Antibody variants against an EthD family reductase

The target is an EthD family reductase from a Syntrophomonadaceae bacterium.

Target sequence: MVKIGSFYPNGEGATFDMKYYCEVYVPLLREWFGEALKKVVVDQGIYGGEPDAPPFFRAMGQFYFDTEEEGVSAYFSNLSKMAVERPNFTNITPIIQISQVIVEE

Starting antibody Fv, numbered sequentially along each chain: VH: EVQLVESGGGLVKPGGSLKLSCAASGFTFSKSLMSWVRQSPEKRLEWVATILPSGDETYYPDSVKGRFTISRDNAKNTLYLQMSSLRSDDTAIYYCTRFNIFVVDLDYWGQGTILTVSS VL: DIVVTQSPKFMSTSAGDRVSITCKARQDIGYDLNWYQQKPGQSPKLLIYRADTRYTGVPDRFTGSGSGTDFTLTISSVQSEDVADYFCQQGLDIHLTFGAGTKLELK

Predicted structure:
């Protein structure tokens, strides 16, 4: 199992509409990726190294696939759709990474 | 230390066929999306093909669809472009490029190989 | 296909000058614009991606800006090694499209 992670760095002037992301964008991703998308986890940043420190990431979206090939194919086939939607929920350029899931409990 | 080396360019008559090759090294070729981009004598850049790492999915603009076929041999770290029904407006430098899926750019380009289509 | 239009076509300048090159997309492409540099006799090289992020090894004098439909590449103090053609490319659609290019020369 692999995941494609979208990590939205925190910063001055950064905005992120979590309601739109969860209520509109994630359902669109489920529709576009279809059965290839096995699981979604969305995180909202709380704080960094101490309670008064701002989080390093405002938000994280984690999208799970059975294989790297299925994940890459689903992501590539829907690149334009995802890019069109991004301004609707954020002005942050995400960092994207594909990772292998080593432990899942 | 990424290297992309194109070969197989030459002079071809209209209606002819030619196959380009690109030898890749210095990165994990079998996991990379790859593309061909051409540059006309007027220096216009045009994307002409993209292939997914497995080789199972390929993409083309209307200008070359049905005439050009991108393929790859992951065991040999080699990208190919088979061209047929060549026209004078296919005359260009053809670049082998590495496609970065997460930022949608072409982050490495080979030196290019020249195709001339002329009577 | 998404059309991007580049201006100026030619630019002649002096070393140390500040120059700007513009790229206009016919539709909103968010931040999905990349810039390439092609020095004489060389292949293109990635310079800026996602409108404003310098690729590895690109000097600080190169700055990208803009979003939506209007994008700018700025060179804050032109050096002799910056003589090149510069191209923008939209990355919203997998059918990649390029601007016509800008030739930068020194006087």
């Amino acid at each position: 199992m692999v995941k494609i992670g979208s990590f939205y760095p925190n910063g001055e002037g950064a905005t992120f509409d979590m309601k739109y992301y969860c209520e509109v964008y994630v359902p669109l991703l489920r529709e576009w990726f279809g059965e290839a998308l096995k699981k979604v986890v969305v995180d909202q940043g709380i704080y960094g190294g101490e309670p008064d420190a701002p989080p390093f990431f405002r938000a994280m979206g984690q999208f799970y696939f059975d294989t790297e090939e299925e994940g890459v194919s689903a992501y590539f086939s829907n690149l334009s759709k995802m890019a069109v939607e991004r301004p609707n929920f954020t002005n942050i350029t995400p960092i994207i990474q594909i990772s292998q899931v080593i432990v899942e409990e | 230390e990424v290297q992309l080396v194109e070969s197989g360019g030459g002079l071809v008559k209209p209606g002819g066929s030619l196959k380009l090759s690109c030898a890749a090294s210095g990165f994990t070729f079998s996991k990379s999306l790859m593309s061909w981009v051409r540059q006309s004598p007027e220096k216009r850049l045009e994307w002409v093909a993209t292939i997914l790492p497995s080789g199972d999915e390929t993409y083309y603009p209307d200008s070359v669809k049905g005439r050009f076929t991108i393929s790859r041999d992951n065991a040999k770290n080699t990208l190919y472009l088979q061209m047929s029904s060549l026209r004078s407006d296919d005359t260009a430098i053809y670049y082998c490029t590495r496609f970065n899926i997460f930022v949608v750019d072409l982050d490495y380009w080979g030196q290019g190989t020249i195709l001339t289509v002329s009577s | 296909d998404i059309v991007v239009t580049q201006s100026p076509k030619f630019m002649s300048t002096s070393a140390g000058d500040r120059v700007s090159i513009t790229c206009k997309a016919r539709q909103d492409i968010g931040y999905d614009l990349n810039w390439y540099q092609q020095k004489p006799g060389q292949s293109p090289k990635l310079l800026i991606y996602r409108a404003d992020t310098r690729y590895t090894g690109v000097p600080d004098r190169f700055t990208g800006s803009g979003s939506g439909t209007d994008f700018t590449l700025t060179i804050s103090s032109v050096q002799s090694e910056d003589v090149a053609d510069y191209f923008c490319q939209q990355g919203l659609d997998i059918h990649l499209t390029f601007g016509a290019g800008t030739k930068l020369e020194l006087k």

All structures and binding outcomes here are computed predictions, and none has been measured.

1. The starting design is the current lead. The first variant combines heavy-chain F to L at position 102 with light-chain L to K at position 92. F102 lies against target Y75, I96 and I98, while L92 meets target S80, A83 and V84. With both mutations introduced, predicted affinity falls. The complex cannot be modelled reliably, so neither mutation can be singled out.

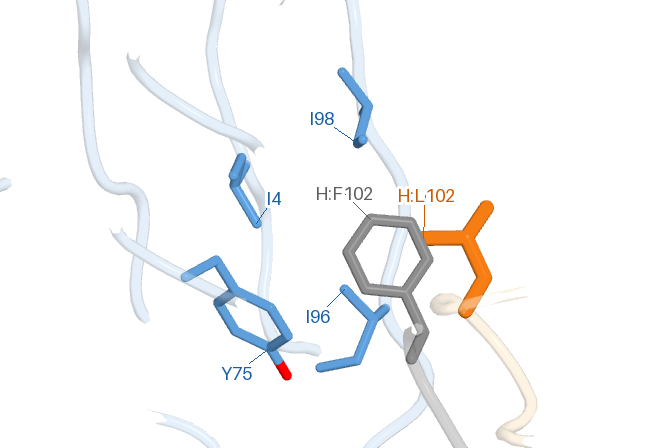
Heavy-chain F102L near target I4, Y75, I96 and I98, with the old side chain gray, the new one orange and target residues blue. Here and below, any dashes link polar atoms that lie close in one sampled model; some don't hold up in repeat predictions, and the text doesn't count them.

2. Heavy-chain F to R at position 99 replaces a CDR-H3 ring resting on target F76. Computed binding is essentially unaltered, and the lead stands. Arginine still touches F76, perhaps through its long, partly nonpolar side chain. Heavy-chain F102 gains target I4, but heavy-chain I101 loses target Y75 and F76.

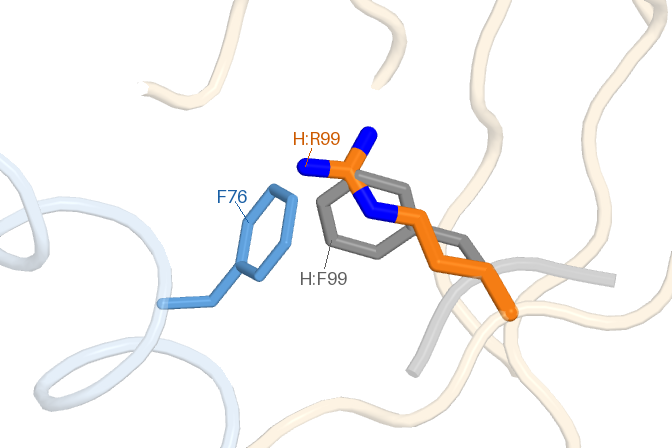
Heavy-chain F99R beside target F76.

3. Light-chain I to K at position 94 alters a CDR-L3 contact with target F76 and L79. The variant's predicted grip is tighter than before, and it becomes the current lead. Lysine keeps the F76 contact and hydrogen-bonds to the target S77 backbone, suggesting that this site rewards a nonpolar stem with a polar tip.

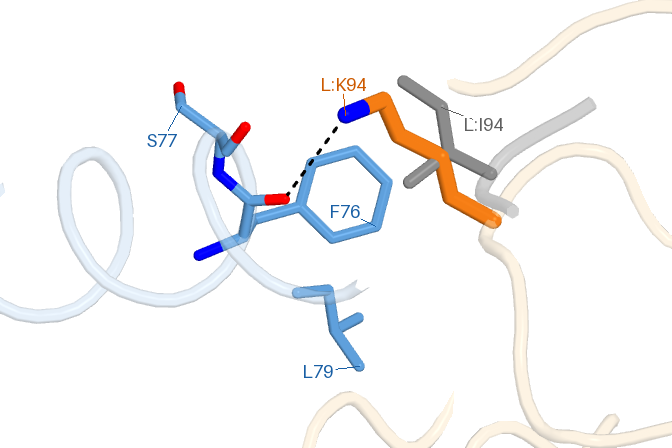
Light-chain I94K with target F76, S77 and L79.

4. Light-chain Y to H at position 55 changes a CDR-L2 residue with no steady target contact. Affinity is estimated to be close to that of the current lead, which is retained. Histidine makes no lasting contact either, which probably explains the indifference.

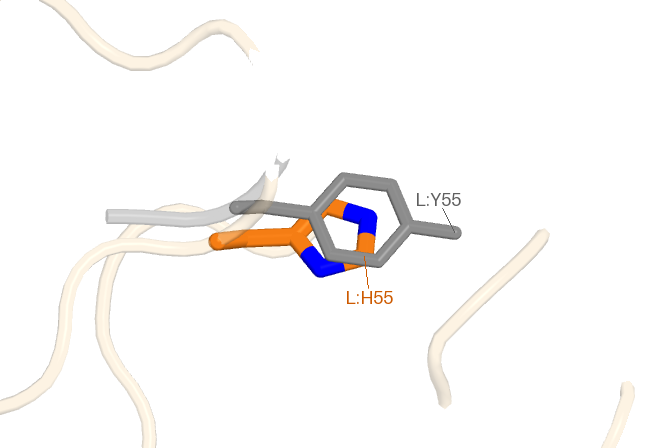
Light-chain Y55H, with no target residue near enough to draw.

5. Light-chain D to Y at position 32 removes a salt bridge to target R86. With tyrosine introduced, predicted affinity holds steady, and the lead is unchanged. Tyrosine hydrogen-bonds to R86 and leans on target A83, apparently compensating for the lost charge pair.

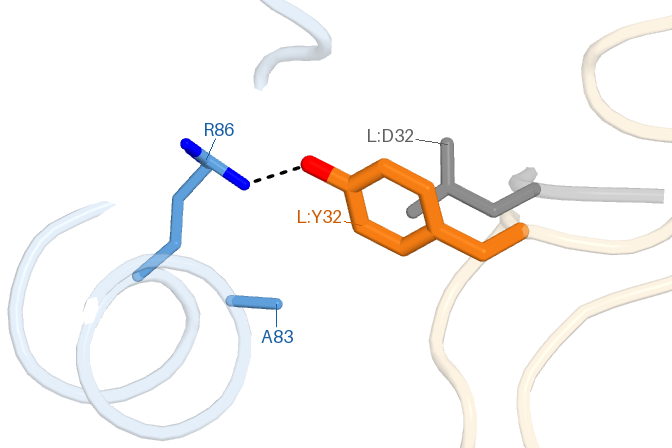
Light-chain D32Y with target A83 and R86.

6. Light-chain R to Y at position 50 replaces a residue that touches target T93 and hydrogen-bonds to the target P94 backbone. Computed binding is weaker, and the mutation is dropped. Tyrosine contacts target R86 and T93, but the backbone bond disappears, as does the salt bridge from light-chain D32. New nonpolar contacts nearby seem not to repay these losses.

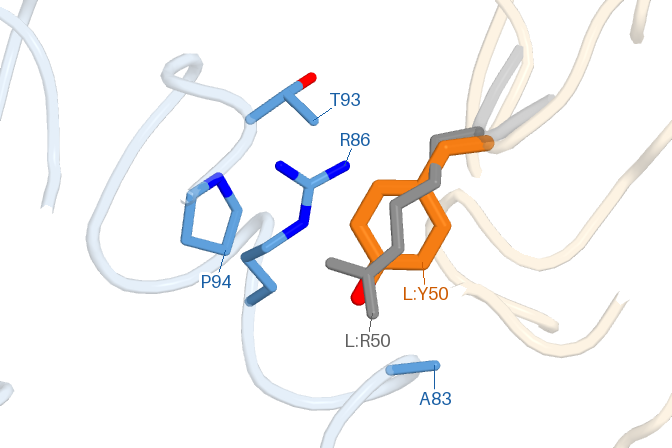
Light-chain R50Y with target A83, R86, T93 and P94, the old binder laid onto the new pose.

7. Heavy-chain I to Y at position 101 enlarges a side chain nestled against target V72, Y75 and F76. The variant's predicted grip is much looser than before, so isoleucine stays. Of those partners, tyrosine retains only V72. Its ring is probably too bulky to fit against this helix.

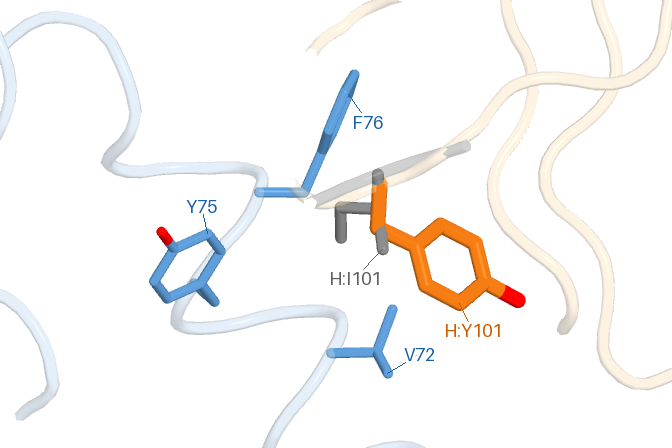
Heavy-chain I101Y with target V72, Y75 and F76.

8. Two heavy-chain mutations come together: L to W at position 33 and S to N at position 54. L33 touches target F76, and S54 hydrogen-bonds to target E69. Affinity is estimated to be far lower than that of the current lead, and both are discarded. No dependable binding arrangement emerges. Tryptophan may crowd F76, though it is not tested alone.

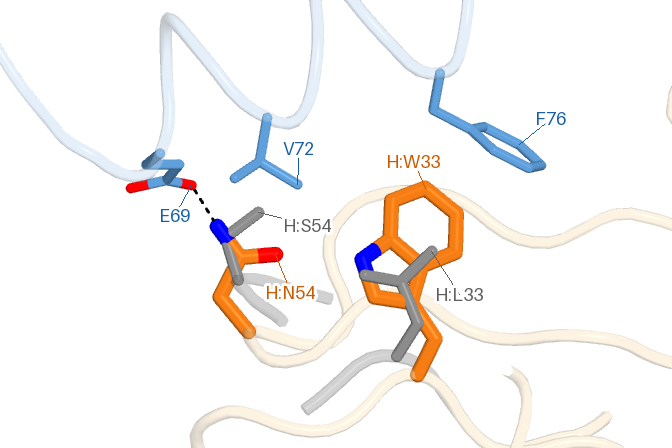
Heavy-chain L33W and S54N near target E69, V72 and F76.

9. Heavy-chain I to V at position 101 is paired with light-chain H to F at position 95. I101 contacts target V72, Y75 and F76, whereas H95 has no steady partner. With the pair introduced, predicted affinity rises, making this the current lead. Valine keeps Y75 and F76, and phenylalanine grazes target S80. Elsewhere, heavy-chain F102 reaches target I4, light-chain Y31 bonds to target T93, and heavy-chain D56 no longer lies near the like-charged target E69. The interface may settle better, but credit cannot be divided between the mutations.

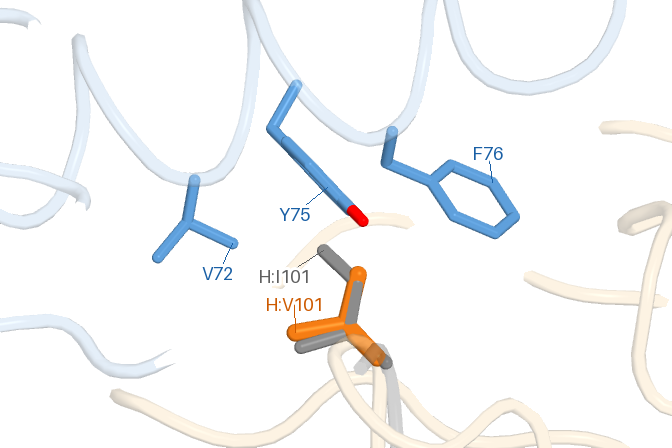
Heavy-chain I101V with target V72, Y75 and F76.

10. Light-chain Y to L at position 31 changes a CDR-L1 residue that rests on target T93 and hydrogen-bonds to it through its own backbone. Computed binding is tighter, and this variant takes the lead. Leucine preserves both interactions, so the contacts do not explain the gain.

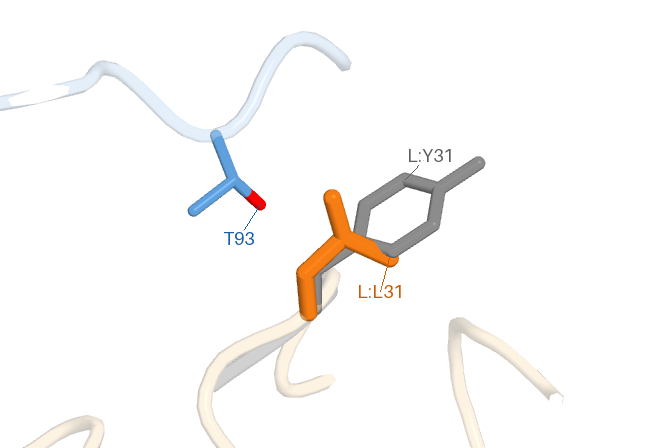
Light-chain Y31L beside target T93.

11. Heavy-chain F to R at position 99 is tried on this newer lead, where F99 still touches target F76. The variant's predicted grip is much looser than before, and it is set aside. Arginine keeps F76, but heavy-chain V101 shifts from target Y75 and F76 to V72, and light-chain R50 loses target I95. Variant 2 tolerates similar losses at position 101, so the effect of arginine seems to depend on its surroundings.

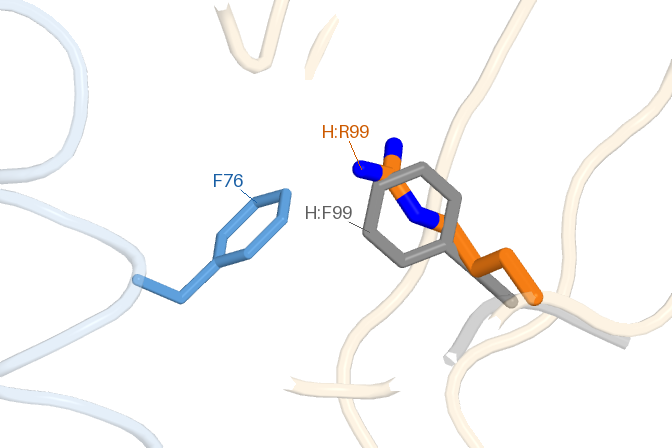
Heavy-chain F99R beside target F76.

12. Light-chain R to W at position 50 accompanies light-chain K to I at position 94. R50 bonds to the target T93 backbone and touches target I95, while K94 rests on target F76 and bonds to the backbone there and at S77. Affinity is estimated to be far below that of the current lead, which stands. Both replacements make nonpolar contacts but lose the backbone bonds. Variants 3 and 6 suggest that each mutation could contribute.

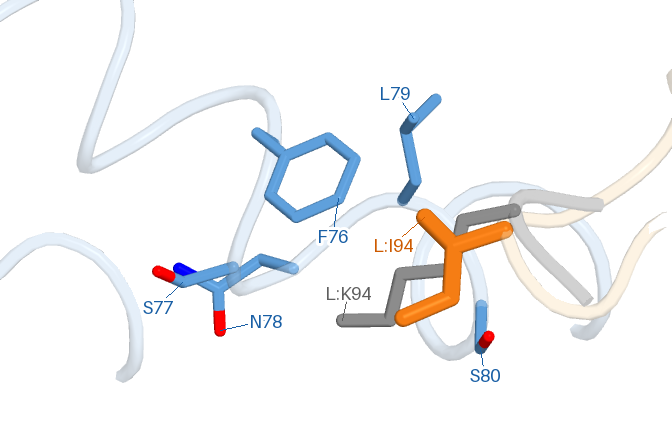
Light-chain K94I with target F76, S77, N78, L79 and S80.

13. Heavy-chain F to N at position 102 joins three light-chain mutations: I to V at position 29, L to M at position 31 and F to I at position 95. F102 covers target I4, Y75, I96 and I98. L31 holds target T93, I29 brushes target R86 and T93, and F95 skims target S80. With all four introduced, predicted affinity falls sharply, and none is kept. The binding geometry is uncertain. Small, polar asparagine plausibly suits the hydrophobic patch poorly, but its effect is not isolated.

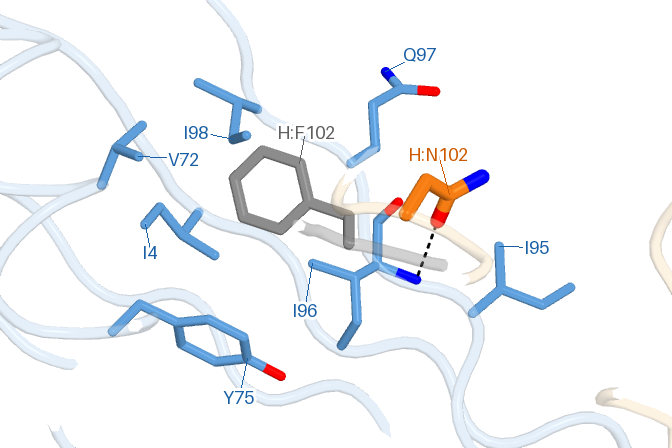
Heavy-chain F102N near target I4, V72, Y75, I95, I96, Q97 and I98.

14. The heavy chain takes F to R at position 99, N to A at position 100 and V to N at position 104, and the light chain takes L to Y at position 92. F99 touches target F76, N100 has no steady partner, V104 grazes target L79, and L92 rests on target A83. Computed binding is tighter, and all four pass into the current lead. Tyrosine adds a hydrogen bond to the A83 backbone and a contact with target R86, while the mutated heavy-chain positions gain no partners. Tyrosine may therefore help, or the neighbouring mutations may accommodate R99, since heavy-chain V101 now keeps target Y75 and F76.

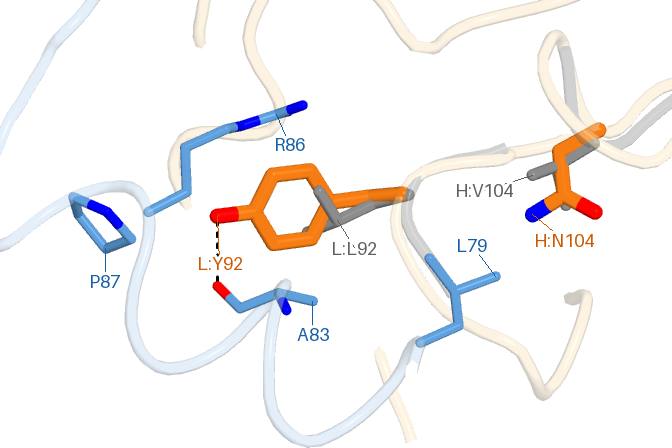
Light-chain L92Y and heavy-chain V104N with target L79, A83, R86 and P87.

15. The light chain receives L to T at position 31 and D to K at position 32. L31 holds target T93, and D32 forms the salt bridge to target R86. The variant's predicted grip is far looser than before, so the lead remains. Modelling yields no trustworthy arrangement. Repulsion between lysine and R86 is a likely cause, although threonine may share responsibility.

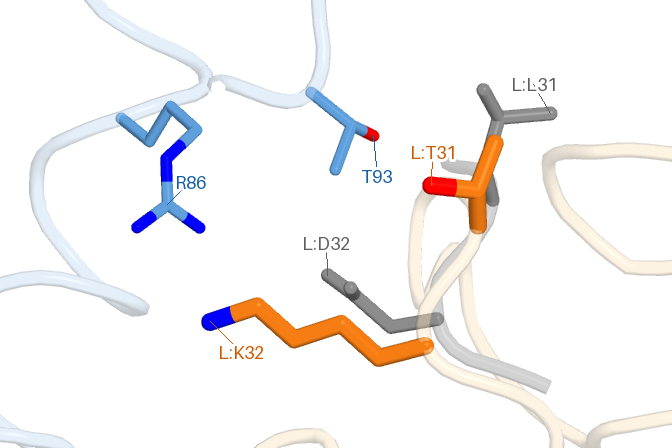
Light-chain D32K and L31T near target R86 and T93.

16. Heavy-chain S to A at position 54 joins light-chain I to A at position 29, L to R at position 31 and Y to F at position 92. S54 lightly touches target E69, and I29 brushes target R86 and T93. L31 holds T93, while Y92 bonds to the target A83 backbone and meets R86. Affinity is estimated to be far lower than that of the current lead, and the set is rejected. Neither alanine makes steady contact, and arginine bonds to T93 without leucine's close fit. Phenylalanine, lacking a hydroxyl, loses the A83 bond and lies against target S80, A83 and V84. Any of these changes could matter.

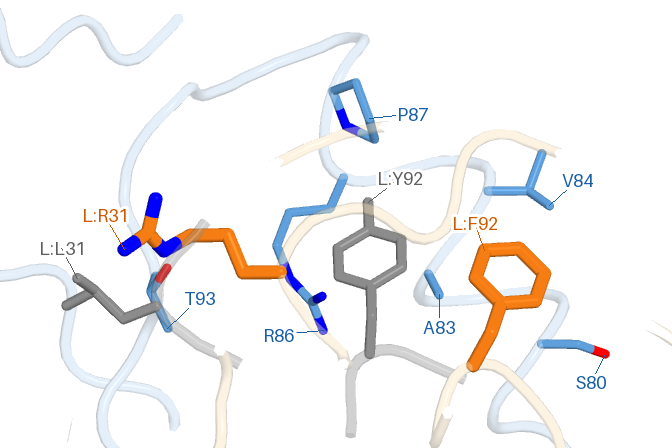
Light-chain Y92F and L31R with target S80, A83, V84, R86, P87 and T93.

The best design overall is variant 14, predicted to bind far more tightly than the starting antibody. It carries heavy-chain R99, A100, V101 and N104, and light-chain L31, Y92, K94 and F95.

Final sequence: VH: EVQLVESGGGLVKPGGSLKLSCAASGFTFSKSLMSWVRQSPEKRLEWVATILPSGDETYYPDSVKGRFTISRDNAKNTLYLQMSSLRSDDTAIYYCTRRAVFVNDLDYWGQGTILTVSS VL: DIVVTQSPKFMSTSAGDRVSITCKARQDIGLDLNWYQQKPGQSPKLLIYRADTRYTGVPDRFTGSGSGTDFTLTISSVQSEDVADYFCQQGYDKFLTFGAGTKLELK

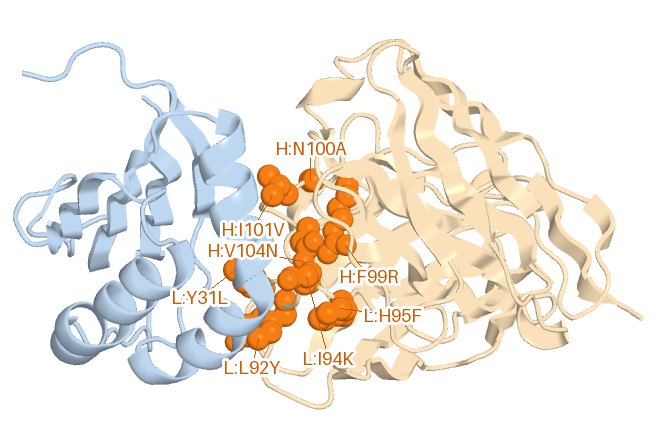
The final complex, with the target pale blue, the binder pale orange and side chains that differ from the start as orange spheres.

The predictions favor a hydrophobic centre around target Y75 and F76. Heavy-chain L33, T50, L52 and Y59 surround F76, a compact aliphatic residue at heavy-chain position 101 meets both rings, and aromatic heavy-chain F102 spans Y75 and the strand residues I4, I96 and I98 of the target.

At the edges, they favor light-chain residues that combine close contact with hydrogen bonds: K94 at the target S77 backbone, R50 at the target T93 and P94 backbone, L31 against T93 and, less certainly, Y92 at target A83. Target R86 accepts aspartate or tyrosine at light-chain position 32.

They disfavor tyrosine at heavy-chain position 101 and aromatic replacements for light-chain R50. Evidence from combined mutations also argues against shrinking heavy-chain F102, enlarging heavy-chain L33 or placing a positive charge at light-chain position 32. Arginine at heavy-chain position 99 needs to be judged afresh in each background.